Biochemist: What is the target, and where does the antibody sit?

Structural biologist: It is a late competence development ComFB family protein from Eubacteriales, possibly just one domain. The modelled site spans helical surfaces and neighboring loops. All structures and binding effects here are computed predictions, not experimental results.

Biochemist: The target sequence is: MNGEDANSYVIKNVVEELVAFHLDDCIAAAGTCGCPRCRADITAYTLNHFPPRYVVTEMGDILVRANMMTPQSGADIIAEVMQAIKVVSQSPHHKSESPVG

The starting antibody Fv is: VH: EVQLQESGPSLVKPSQTLSLTCSVTGDSIELGLWSWIRKFPGNKLEYMGYIFLEPYIFYHPSLKSRISITRDTSKNQYYLQLNSVTTEDTATYYCARGAGYYWGQGTSVTVSS VL: DIVLTQSPATLSVTPGDSVSLSCRASQSVYSSLHWYQQKSHESPRLLIKYATTLMSGIPSRFSGSGSGTDFTLSINSVETEDFGMYFCQQRHESPTTFGGGTKLEIK

Here is the predicted structure of the unmutated complex.
């Protein structure tokens, strides 16, 4: 049997980590709903409108964030998250209140 | 682990400018949202404003004419400047990550002749 | 501005009691309502973000509920370390605002 180190490797879209890193700040700046559903909708919209960046890394490796965070990449993500917030906040999918006639 | 530390004068005379510094360790301030919040005697909290990535900056409307929040990323510091202070500006001033995710220790500022 | 009204202003309890603190918003803030604890001589500490999300390191005896205009912070079996001030904050609309606080004190 070959004596290789069996590491757990995962494929990560670094953009998911960058969105998560900036999401609270963007929600705060926009003054929008941050419930779990709205956060998920904002994240999904952003990921569907921003090119993915897949890397292979070890499970639990936080260095991916440090290596992929340039000032321009961060600014571009923030702009896209803010655009996603505008879209999601117009028709939020969180539990709605009863309709008013 | 993000840590914030306020520094500045504890006593300022009316009509002068209050200038405070927030020194941040454990993370870069460049792309984050960074706030100033104050607590008046009687436990009333007021959100003064934030600095974030341009064009996103916010000042409380009641302070807009005399407040400035700026940063120096090379020092990893951000600053509060409040002009033309009165005794009504006597408060404990906090810097904070985001709109209140982590808070500094606070610095007590008294405005008095 | 959105006004947050916290009640009661003071709540006197014995350790081991379970309590609920109320925060009512003057208009819907959806789930953009956050809870802070400030003990004597300390800075505020975020307990719960977005109405129900418990922050890392906060004991599970704390929980939040509500949406829209009516919110509750619950403490199941109060411990002596829990006494202090509790504030709610809305981040739905600028300017973000805080409630007047509830003082939790030993009976």
């Amino acid at each position: 049997m070959n004596g290789e180190d069996a590491n757990s490797y995962v494929i990560k879209n670094v953009v998911e980590e960058l969105v998560a890193f900036h999401l609270d700040d963007c929600i705060a700046a926009a003054g929008t709903c941050g419930c779990p559903r709205c956060r998920a909708d904002i994240t999904a919209y952003t990921l569907n409108h921003f090119p993915p960046r897949y890397v292979v890394t070890e499970m639990g490796d936080i260095l991916v964030r440090a290596n992929m965070m340039t000032p321009q990449s961060g600014a571009d993500i923030i702009a896209e998250v803010m655009q996603a917030i505008k879209v999601v906040s117009q028709s939020p999918h969180h539990k709605s209140e009863s309709p008013v006639g | 682990e993000v840590q914030l530390q306020e520094s500045g004068p504890s006593l300022v005379k009316p009509s002068q400018t209050l200038s405070l510094t927030c020194s941040v360790t454990g993370d870069s301030i460049e792309l984050g949202l960074w706030s100033w919040i104050r607590k008046f005697p009687g436990n009333k909290l007021e959100y003064m404003g934030y600095i974030f990535l341009e064009p996103y900056i916010f000042y409380h409307p009641s302070l807009k004419s005399r407040i400035s929040i700026t940063r120096d990323t090379s020092k990893n510091q951000y600053y509060l400047q409040l002009n033309s202070v009165t005794t009504e500006d006597t408060a404990t001033y906090y810097c904070a990550r985001g709109a209140g995710y982590y808070w500094g220790q606070g610095t007590s500022v008294t405005v008095s002749s | 501005d959105i006004v947050l009204t916290q009640s009661p202003a003071t709540l006197s309890v014995t350790p081991g009691d379970s309590v609920s603190l109320s925060c009512r918003a003057s208009q819907s803030v959806y789930s953009s309502l956050h809870w802070y604890q400030q003990k004597s001589h300390e800075s505020p500490r975020l307990l719960i973000k977005y109405a129900t999300t418990l922050m890392s390191g906060i004991p599970s005896r704390f929980s939040g509920s509500g949406s829209g205009t009516d919110f509750t912070l619950s403490i199941n079996s109060v411990e002596t370390e829990d006494f202090g001030m509790y504030f709610c904050q809305q981040r739905h609309e600028s300017p973000t605002t805080f409630g007047g606080g509830t003082k939790l004190e030993i009976k």

Numbering runs sequentially along each chain. H: and L: mark the heavy and light chains, and unprefixed residues are the target's. Each step is compared with the reference, the best design so far. What does H:F52L do?

Structural biologist: H:Phe52, in CDR-H2, rests against Asp25, Cys26, Ala29 and Ile78. The substitution is predicted to be tolerated, with no gain, so the reference stays. Leucine keeps only Ile78, but new hydrogen bonds elsewhere, including H:Tyr101 to Asp24, may compensate.

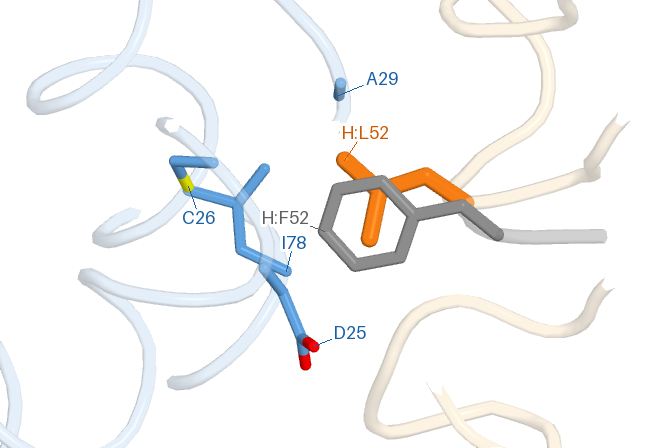
H:F52L beside Asp25, Cys26, Ala29 and Ile78, with the old side chain gray, the new one orange and target residues blue. These views use one predicted model apiece and draw its polar contacts as dashes; some don't hold up in repeat predictions, and the text doesn't count them.

Biochemist: What about H:L33S, in CDR-H1?

Structural biologist: H:Leu33 lies against Asp25, Ala28 and Ala29, and its backbone hydrogen-bonds to Asp25. Serine is predicted to be severely damaging. The variant cannot be placed reliably; presumably a small polar side chain leaves the alanines uncovered.

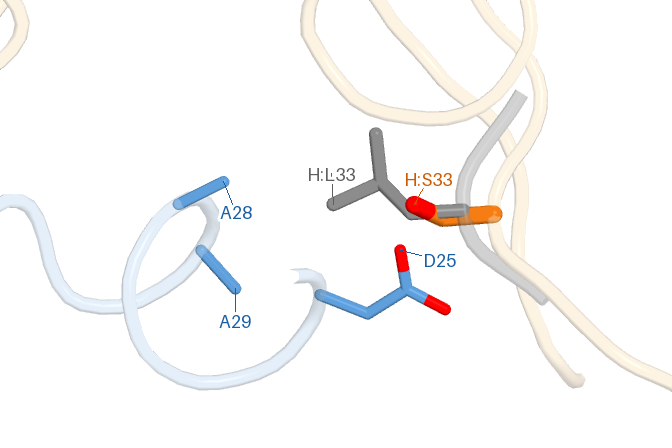
H:L33S laid onto the earlier design's pose, with Asp25, Ala28 and Ala29.

Biochemist: And L:S32T, in CDR-L1?

Structural biologist: L:Ser32 hydrogen-bonds to the backbone of Thr32. The substitution is computed to be neutral and is not kept. Threonine loses that bond and only grazes Cys33, Gly34 and Cys35, so the bond seems dispensable, or is offset by a new one from L:Tyr50 to Asp24.

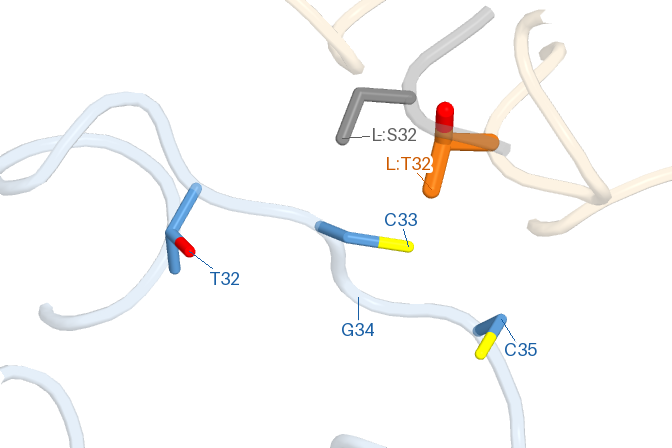
L:S32T near Thr32, Cys33, Gly34 and Cys35.

Biochemist: How does H:R97K fare?

Structural biologist: H:Arg97, in CDR-H3, forms a salt bridge with Asp25. The calculation strongly disfavors lysine and finds no dependable binding arrangement. The charge is unchanged, so arginine's reach or forked tip may matter in this design.

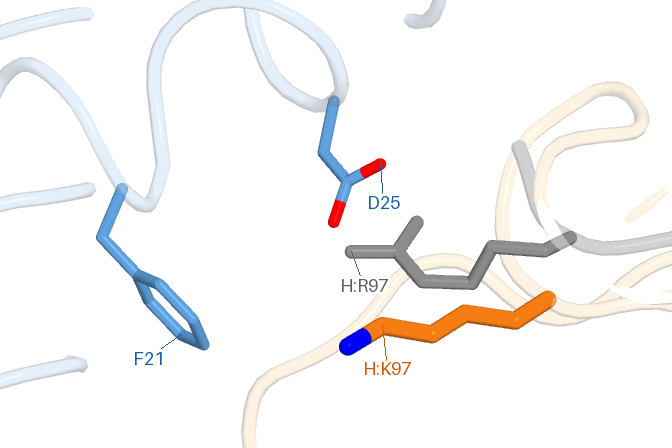
H:R97K with Phe21 and Asp25.

Biochemist: What happens with H:L33Q?

Structural biologist: This replaces the leucine covering Asp25, Ala28 and Ala29, and is computed to be highly unfavorable. The complex becomes uncertain. Glutamine is nearer leucine's size than serine is, so the patch probably needs nonpolar character as well as bulk.

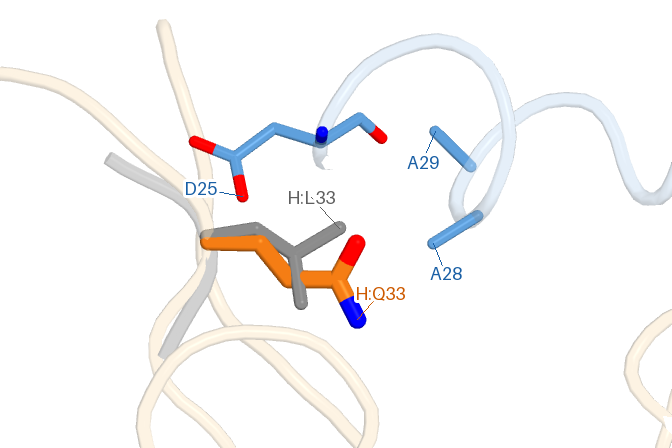
H:L33Q superimposed on the earlier design's pose, with Asp25, Ala28 and Ala29.

Biochemist: And H:A99S?

Structural biologist: H:Ala99, in CDR-H3, just brushes Ala28. Serine is predicted to be tolerated without benefit, leaving the reference unchanged. It makes the same glancing contact, suggesting a peripheral position, while H:Tyr101 gains a hydrogen bond to Asp24.

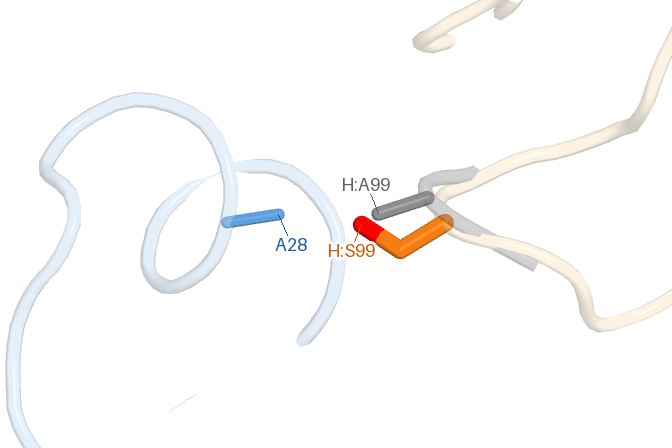
H:A99S next to Ala28.

Biochemist: What about H:Y56M together with L:S32D?

Structural biologist: H:Tyr56, in CDR-H2, leans on Met82, and L:Ser32 bonds to the Thr32 backbone. The pair is disfavored by the calculation, with no trustworthy placement. Losing the ring could cost packing, or aspartate could sit poorly near backbone carbonyls; the effects cannot be separated.

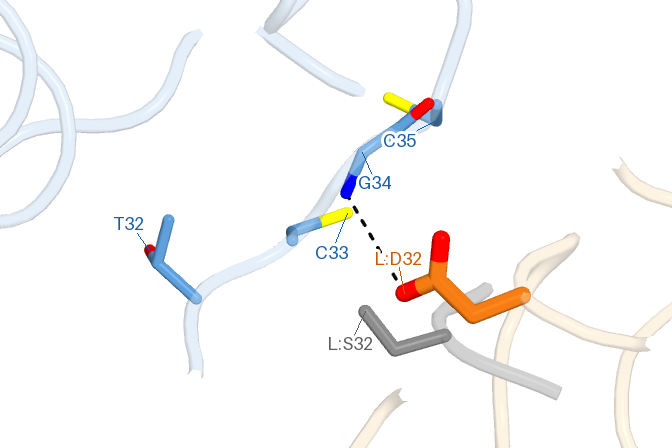
L:S32D beside Thr32, Cys33, Gly34 and Cys35.

Biochemist: How about H:L33Y/Y50T?

Structural biologist: H:Leu33 covers Asp25, Ala28 and Ala29, while H:Tyr50, in CDR-H2, touches Ala29 and hydrogen-bonds to its backbone. Together the substitutions are predicted to be very damaging, and the binding geometry is unresolved. Tyrosine may crowd position 33, and threonine may fall short of Ala29. Either could be responsible.

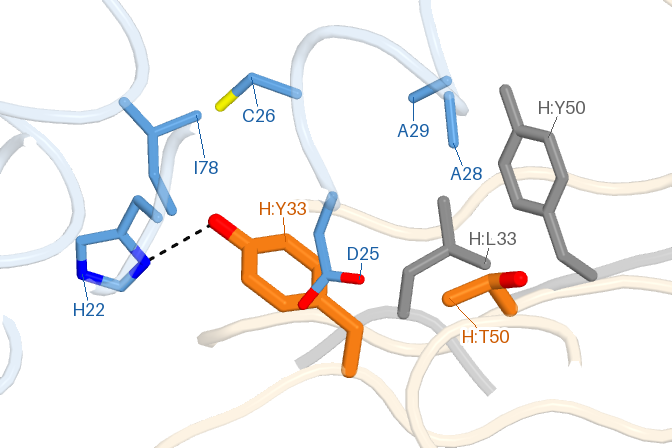
H:L33Y/Y50T with His22, Asp25, Cys26, Ala28, Ala29 and Ile78.

Biochemist: What does H:L31N/L53I do?

Structural biologist: H:Leu31, in CDR-H1, contacts His22, Gly74 and Ile78; H:Leu53, in CDR-H2, contacts Ala75 and Ile78. This step is computed to be favorable and becomes the reference. H:Ile53 keeps both partners, while H:Asn31 only skims its neighbors, including His22 and Pro71. H:Tyr101 bonds to Asp24, L:Ser32 bonds to the Gly34 backbone, and L:Lys49 no longer sits near the like-charged Arg39. Similar shifts accompanied neutral steps, so the contacts do not clearly explain the gain, and neither substitution earns sole credit.

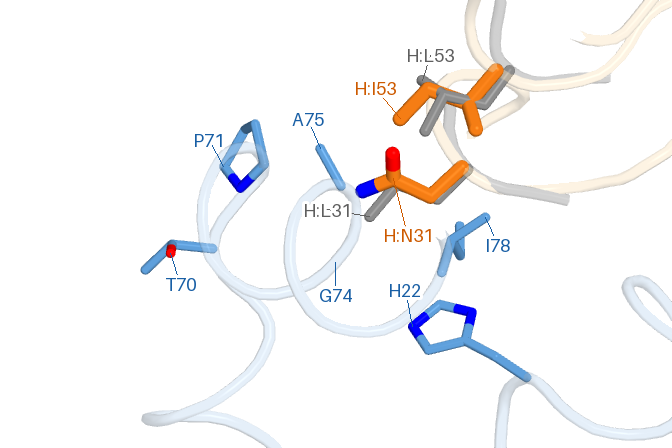
H:L31N/L53I among His22, Thr70, Pro71, Gly74, Ala75 and Ile78.

Biochemist: And H:G32R?

Structural biologist: H:Gly32, in CDR-H1, has only faint contact with Asp25. Arginine is predicted to be advantageous and joins the reference. It lies along Phe21 and forms a salt bridge with Asp25, plausibly using its long stem for the ring and its charge for the acid. That apparently outweighs some lost light-chain contacts and the return of L:Lys49 toward Arg39.

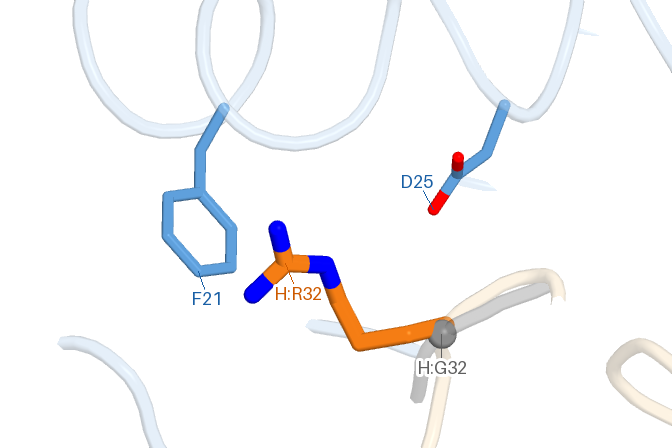
H:G32R with Phe21 and Asp25.

Biochemist: What about H:L33K?

Structural biologist: H:Leu33 still sits over Asp25, Ala28 and Ala29. Lysine is heavily disfavored by the calculation, which yields no credible placement. Although Asp25 is close, a charged side chain seems to suit the alanine patch no better than serine or glutamine.

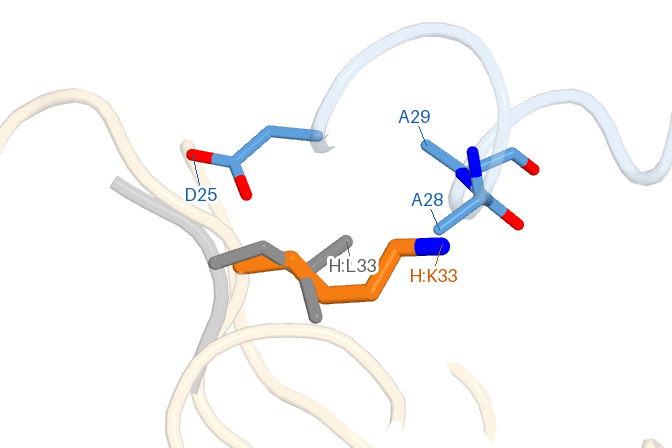
H:L33K overlaid on the earlier design's pose, with Asp25, Ala28 and Ala29.

Biochemist: How does L:S94L fare?

Structural biologist: L:Ser94, in CDR-L3, has no consistent target contact. The calculation favors leucine, and it is carried forward. It settles against Gly31, where the absence of a side chain probably leaves backbone available for a nonpolar group to cover. L:Lys49 also loses its proximity to Arg39.

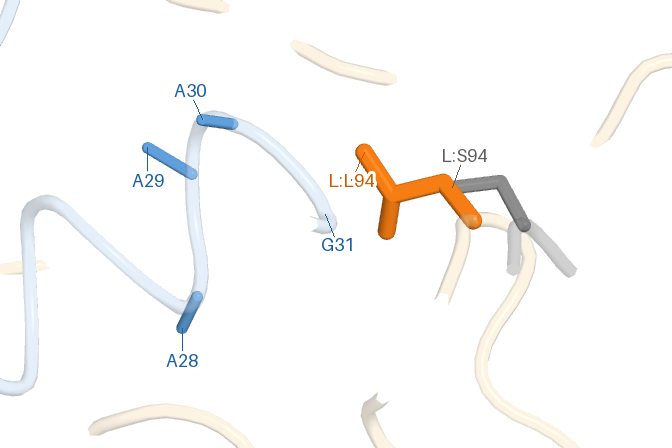
L:S94L near Ala28, Ala29, Ala30 and Gly31.

Biochemist: And H:R32I/G98N?

Structural biologist: In this reference, H:Arg32 touches Phe21, hydrogen-bonds to its backbone and pairs with Asp25. H:Gly98, in CDR-H3, grazes Asp25. The step is computed to be unfavorable, so the reference stands. H:Ile32 keeps only the Phe21 packing. H:Asn98 hydrogen-bonds to Asp25 and the Asp24 backbone, and the H:Ala99 backbone bonds to Asp25, but H:Arg97 loses its salt bridge. The new bonds may not repay the lost charge pairing.

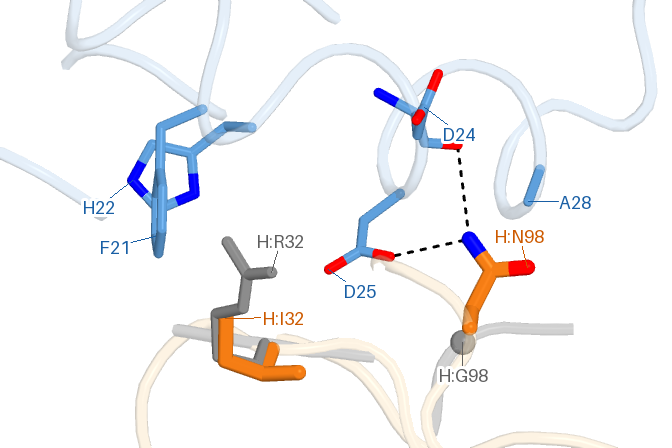
H:R32I/G98N with Phe21, His22, Asp24, Asp25 and Ala28.

Biochemist: What happens with H:R32I/R97K?

Structural biologist: Both arginines pair with Asp25, and H:Arg32 also engages Phe21. The combination is predicted to be tolerated, with no improvement, and is not adopted. H:Ile32 stays against Phe21, H:Lys97 finds no stable partner, and L:Tyr50 gains contact with Asp24. The contacts do not explain why H:R97K was so costly earlier but passes here; the intervening substitutions or H:Ile32 may lessen dependence on salt bridges. This also suggests that H:Asn98 contributed to the previous setback, and that lost charge pairing alone cannot account for it.

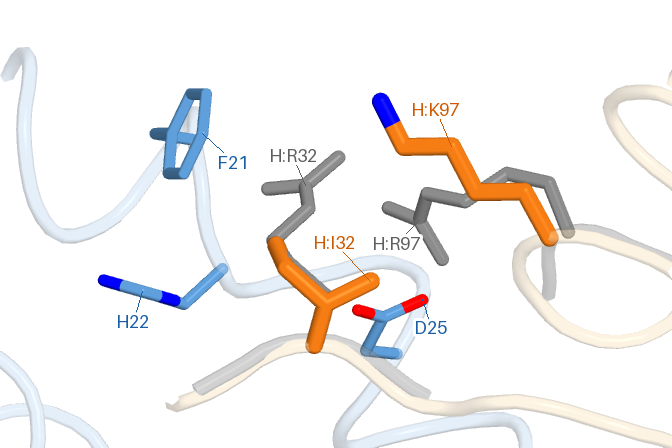
H:R32I/R97K beside Phe21, His22 and Asp25.

Biochemist: And H:F52I/Y56T?

Structural biologist: H:Phe52 spans Asp25, Cys26, Ala29 and Ile78, and H:Tyr56 meets Met82. This pair is predicted to be severely damaging. H:Ile52 retains only Ile78, while H:Thr56 loses Met82 and merely brushes Ala29. Leucine at 52 shed the same contacts harmlessly in the starting design, so isoleucine's branching, the missing tyrosine or the combined loss may be responsible.

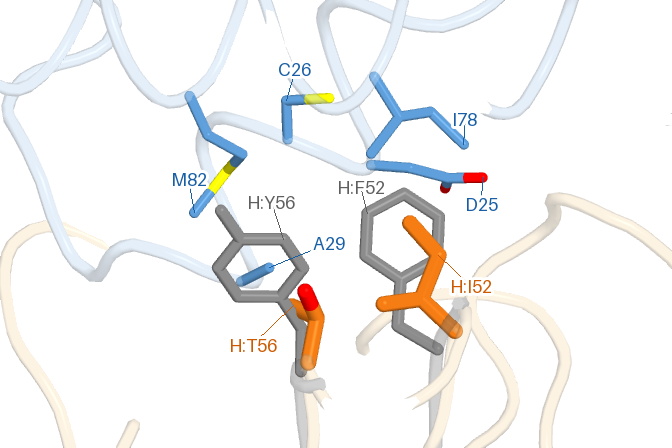
H:F52I/Y56T with Asp25, Cys26, Ala29, Ile78 and Met82.

Biochemist: Which design comes out best overall?

Structural biologist: The one carrying H:L31N/G32R/L53I and L:S94L. It is strongly favored over the start by the calculation, and its interface is modelled with confidence. Its sequence is: VH: EVQLQESGPSLVKPSQTLSLTCSVTGDSIENRLWSWIRKFPGNKLEYMGYIFIEPYIFYHPSLKSRISITRDTSKNQYYLQLNSVTTEDTATYYCARGAGYYWGQGTSVTVSS VL: DIVLTQSPATLSVTPGDSVSLSCRASQSVYSSLHWYQQKSHESPRLLIKYATTLMSGIPSRFSGSGSGTDFTLSINSVETEDFGMYFCQQRHELPTTFGGGTKLEIK

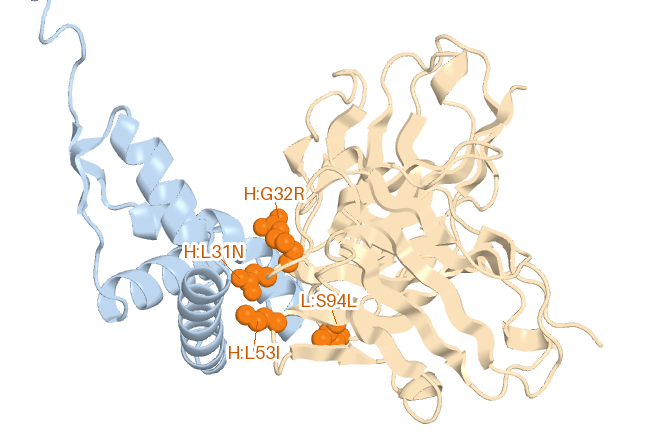
The whole final complex, with the target pale blue, the binder pale orange and side chains differing from the start as orange spheres.

Biochemist: What does this target want from a binder?

Structural biologist: The predictions favor nonpolar cover for its helices. H:Leu33, over Ala28 and Ala29, has the clearest support. H:Tyr50 bonds to the Ala29 backbone, H:Phe52 and H:Ile53 cover Ile78, and H:Tyr56 meets Met82, though the tyrosines were only changed alongside other residues. H:Asn31 adds a hydrogen bond to the Pro71 backbone in the final model.

Around Asp25, the predictions favor arginine over glycine at H:32, where it also reaches Phe21, and support keeping H:Arg97, although the need for these salt bridges depends on context. On the light chain, they favor leucine at L:94 against Gly31, while L:Tyr30, L:Ser32, L:Tyr50 and L:His92 contact the loop around Cys33 and Gly34.

The predictions argue against polar or charged residues at H:33, against replacing both aromatic rings at H:52 and H:56 with small branched side chains, and against assuming that extra hydrogen bonds raise the predicted affinity.